# Designing a minibinder against a Bacillus YhdB-like protein

The target is a YhdB-like protein from Bacillus, or possibly one domain of it. Its binding site is a helical surface where aromatic and aliphatic side chains lie among charged ones.

Target sequence: MIDNIEEKKNAFFAFLVEKVLFECYLRETTCLEEKAVYEKFIALYDKELQRLNYELAIASLKEERVNL

The starting design is an 89-residue minibinder: MIESLKEAAQARVNAIADKIGDSDYEELQDIVEDMKKADSLGEASGYAPDIIDVNRKIVVHGSKDDPMAKLTPEDVLESLKVVIKEANQ

Predicted starting complex, target first:
């Protein structure tokens, strides 16, 4: 019943953890080429996190209406 | 939960296996095998940083077996979308 929401939460967490790791890599590196790569990773993960956050918000609102 | 995390990790390695060298694949598979031995969500999730660190190194430096065989950030992202695609079923 809520498997789709729970699985989306797990995916959101996975992307978030990985974004944080690349933010750490970005902070530590002094190499410009590495910095550009890490910034690209972060941008890609942010895009997916924004999409998942929107989908989770929509799913949560639908869940509330059903339970009313 | 634990099983979904383990399955997702295996799927991620499988998704990029043909784009990386045998030594890189072996390193990733070793991490996944250790992860499969975990008996708690906390222990299993602790292996995720190791997987992504290997992927990072391949993207930045290329494959250990062939520096010209590179993984792209898009390839890494696509490997994660396997998890999302399964969740949407």
């Amino acid at each position: 019943m809520i498997d789709n929401i729970e699985e989306k939460k797990n995916a959101f967490f996975a992307f978030l953890v990985e974004k944080v790791l690349f933010e750490c890599y970005l902070r530590e590196t002094t190499c410009l080429e590495e910095k550009a790569v890490y910034e690209k990773f972060i941008a890609l993960y942010d895009k997916e996190l924004q999409r998942l956050n929107y989908e989770l918000a929509i799913a949560s609102l639908k869940e509330e209406r059903v339970n009313l | 939960m634990i099983e979904s995390l383990k399955e997702a990790a295996q799927a991620r390695v499988n998704a990029i296996a043909d784009k990386i060298g045998d030594s890189d694949y072996e390193e990733l598979q070793d991490i996944v095998e250790d992860m499969k031995k975990a008996d708690s969500l906390g222990e299993a999730s602790g292996y995720a940083p190791d997987i992504i660190d290997v992927n990072r190194k391949i993207v930045v430096h290329g494959s250990k077996d062939d520096p010209m065989a590179k993984l792209t950030p898009e390839d890494v992202l696509e490997s994660l979308k396997v998890v999302i695609k399964e969740a949407n079923q």

The binder relies mainly on helices 3 and 4. Helix 3 covers target L21, F22, Y25 and Y38, helix 4 covers target A11, F15, L44 and Y45, and both reach target F41. Salt bridges join binder R12 in helix 1 to target E18, binder E74 to target K40, and binder K81 to target E48.

All structures and outcomes here come from computation, with no affinity measured. Each variant is made from the baseline, meaning the best design so far, and compared with it. Edits always refer to binder residues.

## 1. E74R+L77Y

Both edits sit in helix 4. E74 pairs with target K40 and touches L44, while L77 nestles among target F15, L44, Y45 and E48.

The modelled interface deteriorates sharply, leaving no reliable pose. Arginine may repel the target lysine, and tyrosine may crowd the space leucine fills, but their effects cannot be separated here.

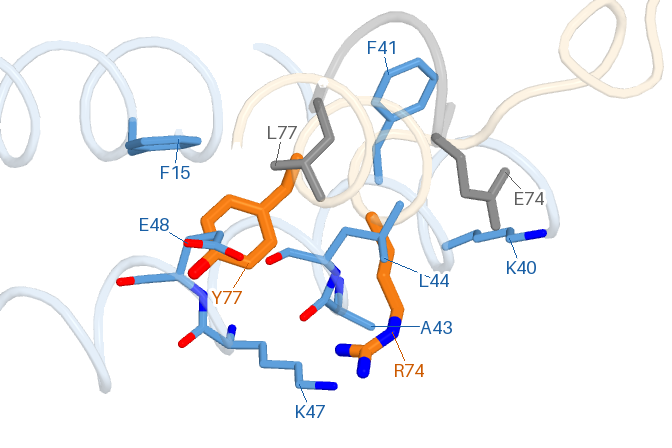
E74R+L77Y laid onto the baseline pose near target F15, K40, L44 and E48, with old side chains gray, new ones orange and target residues blue. Throughout, dashed lines are the polar contacts of just the one model drawn; the discussion ignores those that don't recur across predictions.

## 2. D53L

D53, in helix 3, only grazes target Y25. Leucine replaces its negative charge with a hydrophobic group.

This variant is predicted to bind far worse, and its placement on the target is uncertain. So faint an original contact does not explain a loss this large.

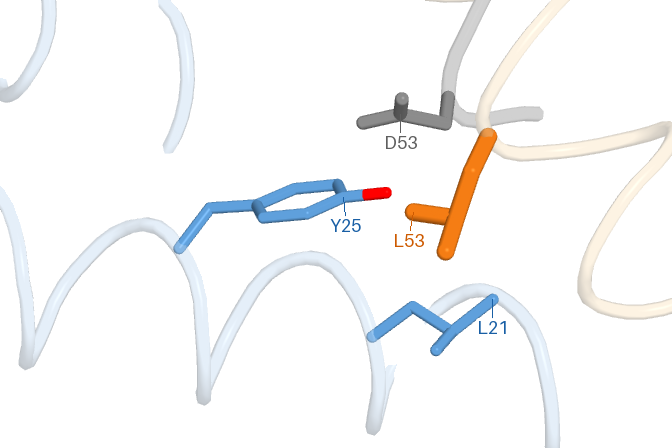
D53L overlaid on the baseline pose beside target L21 and Y25.

## 3. V76I

V76 in helix 4 rests against target F41. Isoleucine keeps the branched shape and adds a carbon.

Predicted binding is reduced, with no dependable model of the new contacts. The space beside target F41 may be too tight for even a modest enlargement.

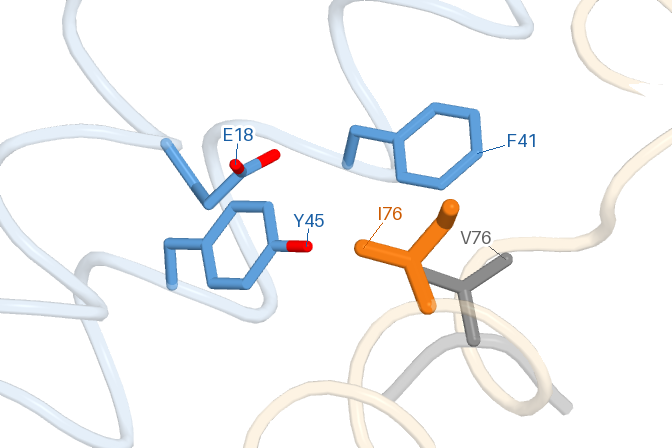
V76I with target E18, F41 and Y45.

## 4. L80V

L80, a turn further along helix 4, lies against target F15 and E18. Valine is also hydrophobic, but shorter.

The result is a large predicted loss, and no convincing bound arrangement emerges. Valine probably lacks the reach to fill this space, and it is also less favorable in a helix than leucine.

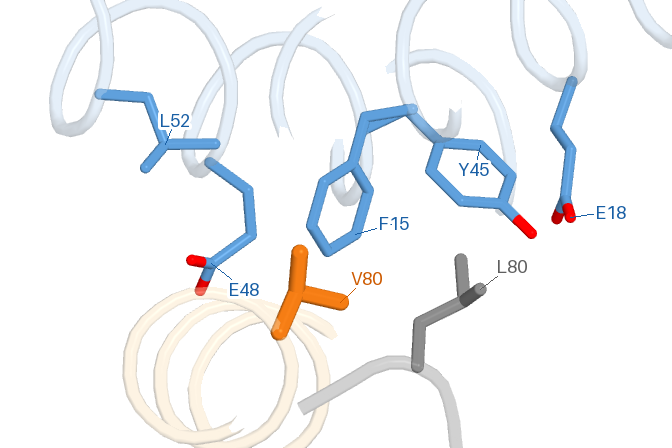
L80V placed on the baseline pose near target F15, E18 and Y45.

## 5. P73V

P73 sits early in helix 4, touching target K40 and F41. The edit trades its ring for a branched side chain.

Predicted binding is essentially unchanged, so the baseline keeps proline. V73 meets the same target residues, which suggests that a similarly compact side chain can do the job.

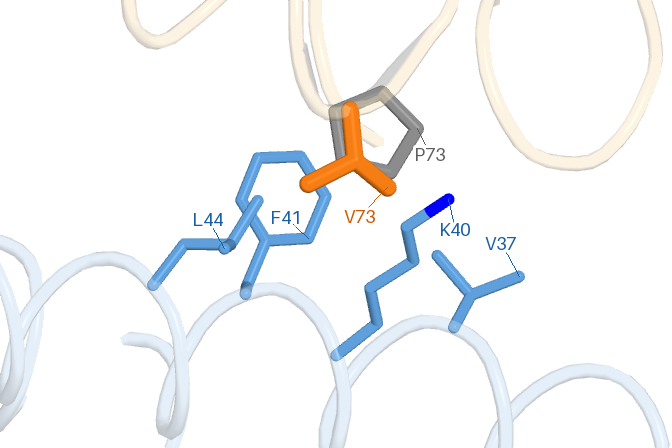
P73V among target V37, K40, F41 and L44.

## 6. I52Q

I52 in helix 3 fits against target E18, L21 and F22. Glutamine puts a polar amide in its place.

The edit is predicted to weaken binding, and the pose becomes unreliable. Target L21 and F22 likely prefer a hydrocarbon neighbor, since burying an amide is costly unless it finds hydrogen-bond partners.

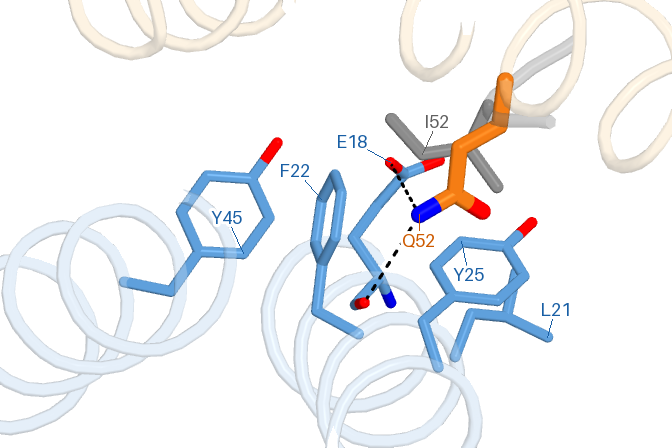
I52Q with target E18, L21, F22 and Y25.

## 7. L77Y+L80Y

These helix 4 leucines share target F15. L77 also contacts target L44, Y45 and E48, and L80 reaches target E18.

The pair is predicted to bind worse, without a trustworthy pose to inspect. Bulky rings with polar tips may fit poorly here even though the target surface is itself aromatic. Either edit could be responsible.

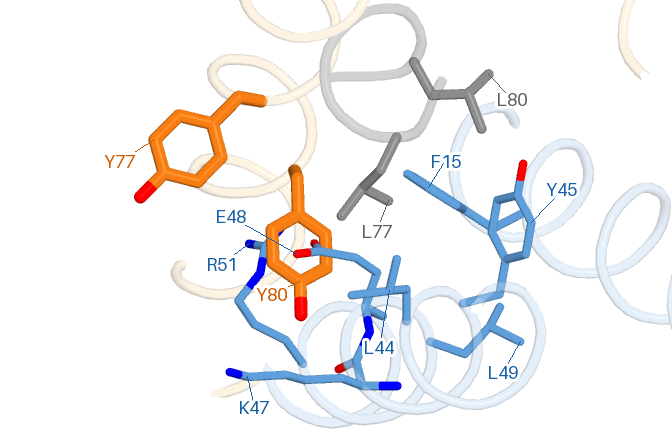
L77Y+L80Y superposed on the baseline pose near target F15, L44, Y45 and E48.

## 8. M68K+E86V

M68 lies in a loop and E86 in helix 4. Neither keeps up a contact with the target.

The modelled interface improves greatly, and M68K+E86V becomes the baseline. Neither K68 nor V86 engages the target consistently, so direct contacts do not explain the gain. An effect on the binder's fold or charge distribution is possible, but neither edit can be credited alone.

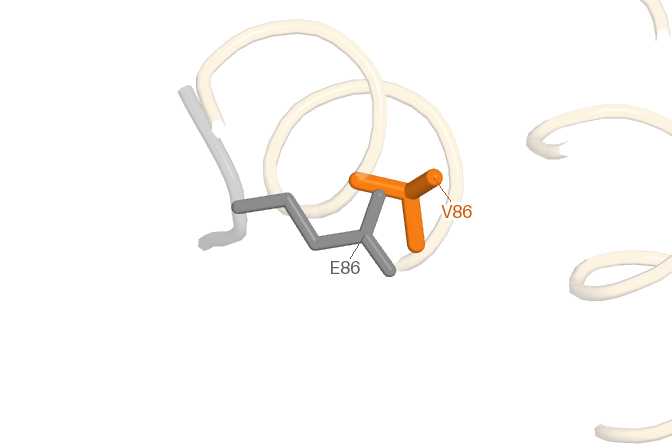
E86V with the earlier binder laid onto the variant's pose and no target residue close enough to draw.

## 9. E74K

E74 in helix 4 forms a salt bridge with target K40 and leans on L44. Lysine reverses its charge.

This time there is a predicted loss. K74 has no salt bridge and only brushes target L44, although binder L77 picks up contact with that residue. The likely cause is replacing an attractive pair with like charges, which also fits the variant containing E74R.

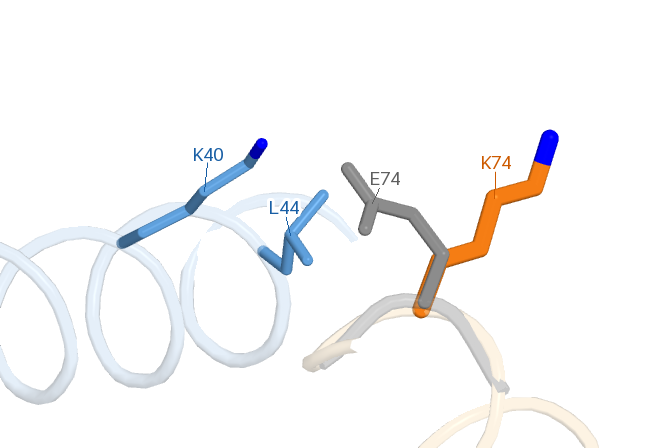
E74K beside target K40 and L44.

## 10. P73R

The helix 4 proline that contacts target K40 and F41 becomes a long, positively charged arginine.

Predicted binding is greatly reduced, and the complex has no well-defined pose. Since valine is tolerated, excess size is a plausible cause, perhaps compounded by repulsion from target K40.

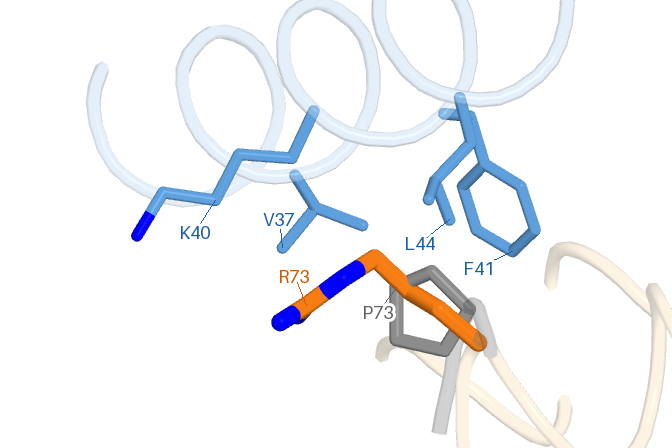
P73R with target V37, K40, F41 and L44.

## 11. K81H

K81 in helix 4 makes a salt bridge with target E48. Histidine offers a polar, mostly neutral ring.

The variant is predicted to bind about as well as the baseline, and the edit is not carried forward. H81 hydrogen-bonds to target E48 and rests on F15, while binder L77 gains contact with target L44. These interactions may compensate for the missing salt bridge.

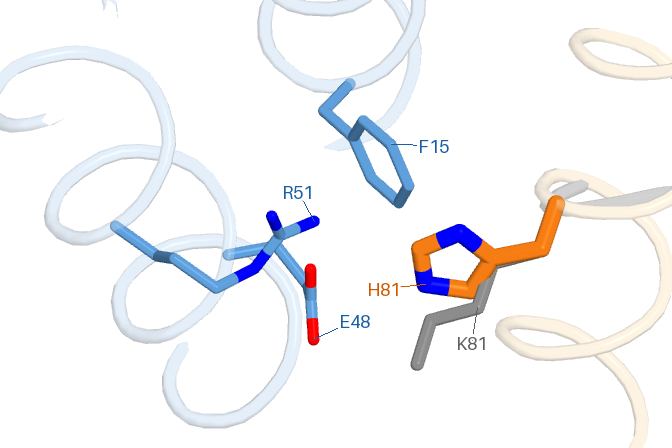
K81H near target F15, E48 and R51.

## 12. P73L

P73, still against target K40 and F41, changes to leucine, which is uncharged and a carbon larger than valine.

The modelled interface deteriorates markedly. L73 keeps both neighbors and adds target L44, which binder L77 now touches too. However, binder E74 loses its salt bridge to target K40 and its contact with L44, and binder R56 loses target F22. Leucine seems to make room for itself at the expense of other interactions, so bulk may be a problem here even without charge.

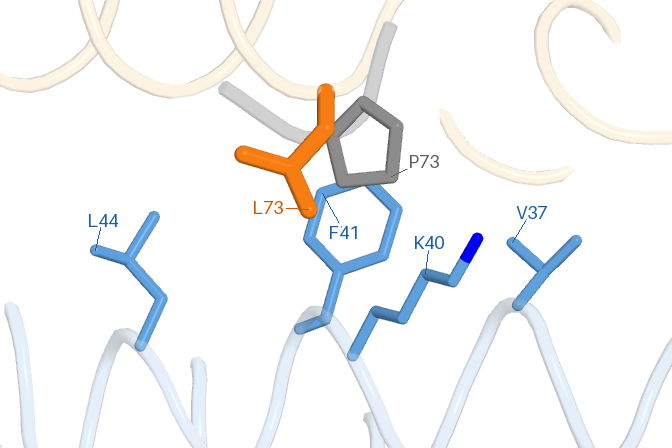
P73L among target V37, K40, F41 and L44.

## 13. A87I

A87 is near the end of helix 4 and has no persistent target contact in the current baseline. Isoleucine adds hydrophobic bulk.

Predicted binding is improved, and A87I joins M68K+E86V in the baseline. I87 makes no lasting contact itself, but neighboring binder N88 gains a hydrogen bond to the backbone of target E7. The edit may help indirectly by adjusting how the helix end sits.

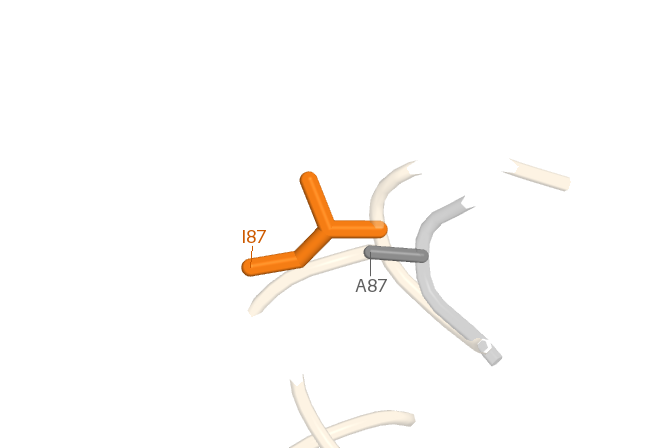
A87I, with no target residue near enough to be shown.

## 14. P73T

Threonine, shaped like valine but carrying a hydroxyl, replaces the helix 4 proline next to target K40 and F41.

Predicted binding holds about level, and proline stays in the baseline. T73 preserves both contacts, though binder L77 no longer touches target E48. Alongside the valine, leucine and arginine results, this suggests that size matters more here than strict hydrophobicity.

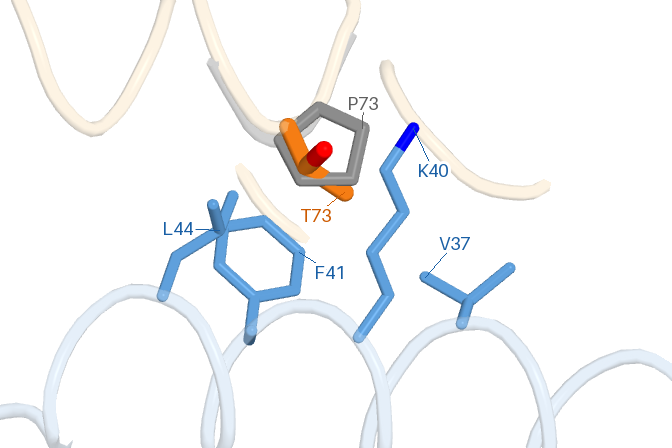
P73T with target V37, K40, F41 and L44.

## 15. R56E+I84Q

R56 in helix 3 lies across target F22, Y25 and Y38 and hydrogen-bonds to Y38. I84 in helix 4 covers target A11, A14 and F15.

Together the edits are predicted to weaken binding severely, and no pose can be assigned with confidence. Glutamate lacks arginine's reach and its favorable charge beside aromatic rings, while glutamine brings polarity to a nonpolar patch. Either or both could account for the loss.

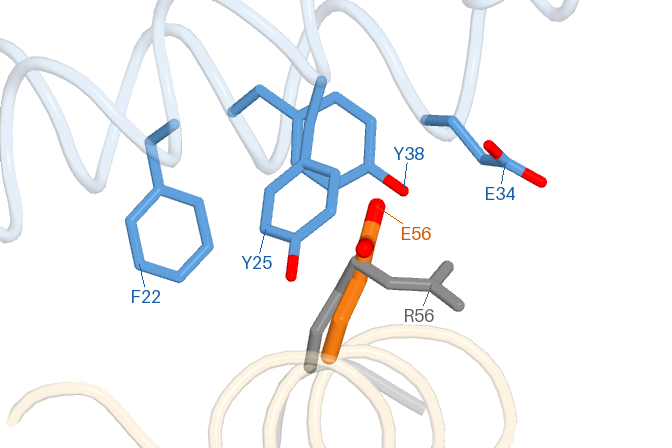
R56E laid onto the baseline pose near target F22, Y25, E34 and Y38.

## 16. I52H+P73F

Rings replace I52 in helix 3, which contacts target E18, L21 and F22, and P73 in helix 4, which contacts target K40 and F41.

A large predicted loss follows. H52 still touches target E18 and L21, hydrogen-bonds to E18 and makes a backbone hydrogen bond with Y25, but gives up F22. F73 leaves target K40 and lies against F41, L44 and Y45. Binder H61 gains a hydrogen bond to target E34.

As with P73L, binder R56 loses target F22, and binder E74 loses target K40 and L44. The resemblance suggests crowding at position 73 that new hydrogen bonds cannot offset, although I52H may also contribute.

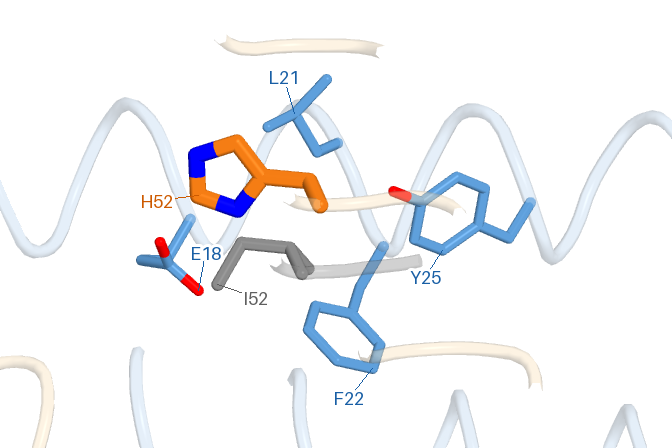
I52H with target E18, L21, F22 and Y25.

## The best design and what the target wants

The best design carries M68K+E86V+A87I. It has a confidently modelled interface and is predicted to bind far better than the start.

Final sequence: MIESLKEAAQARVNAIADKIGDSDYEELQDIVEDMKKADSLGEASGYAPDIIDVNRKIVVHGSKDDPKAKLTPEDVLESLKVVIKVINQ

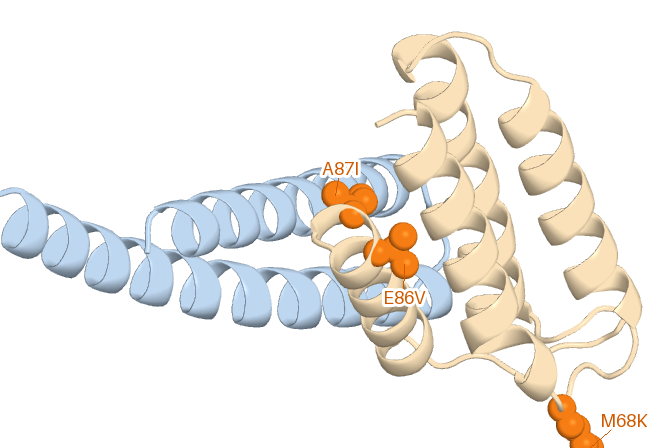
The whole final complex, with the target pale blue, the binder pale orange and side chains that differ from the start as orange spheres.

The predictions favor closely fitted aliphatic side chains over the target's hydrophobic surface. Binder I52 covers target L21 and F22, binder V76 meets target F41, and binder L77, L80 and I84 gather around target F15. Single edits argue against a polar amide at 52, extra bulk at 76 and a shorter side chain at 80. Support for keeping L77 and I84 comes only from paired edits, as does support for binder R56 across target F22, Y25 and Y38.

Among the polar contacts, the models favor an acidic residue at binder 74 opposite target K40, and either lysine or histidine at binder 81 opposite target E48. Binder R12 pairs with target E18, and binder N88 hydrogen-bonds to target E7 and N10, though neither is tested by an edit. Binder 73 should stay compact, as proline, valine or threonine, avoiding leucine, arginine and probably phenylalanine.

The predicted gains come from positions without steady target contacts, but D53L shows that a lightly engaged position is not automatically safe to change. Overall, the predictions favor keeping binder D53, the fitted hydrophobic contacts and the complementary charges, with K68, V86 and I87 around them.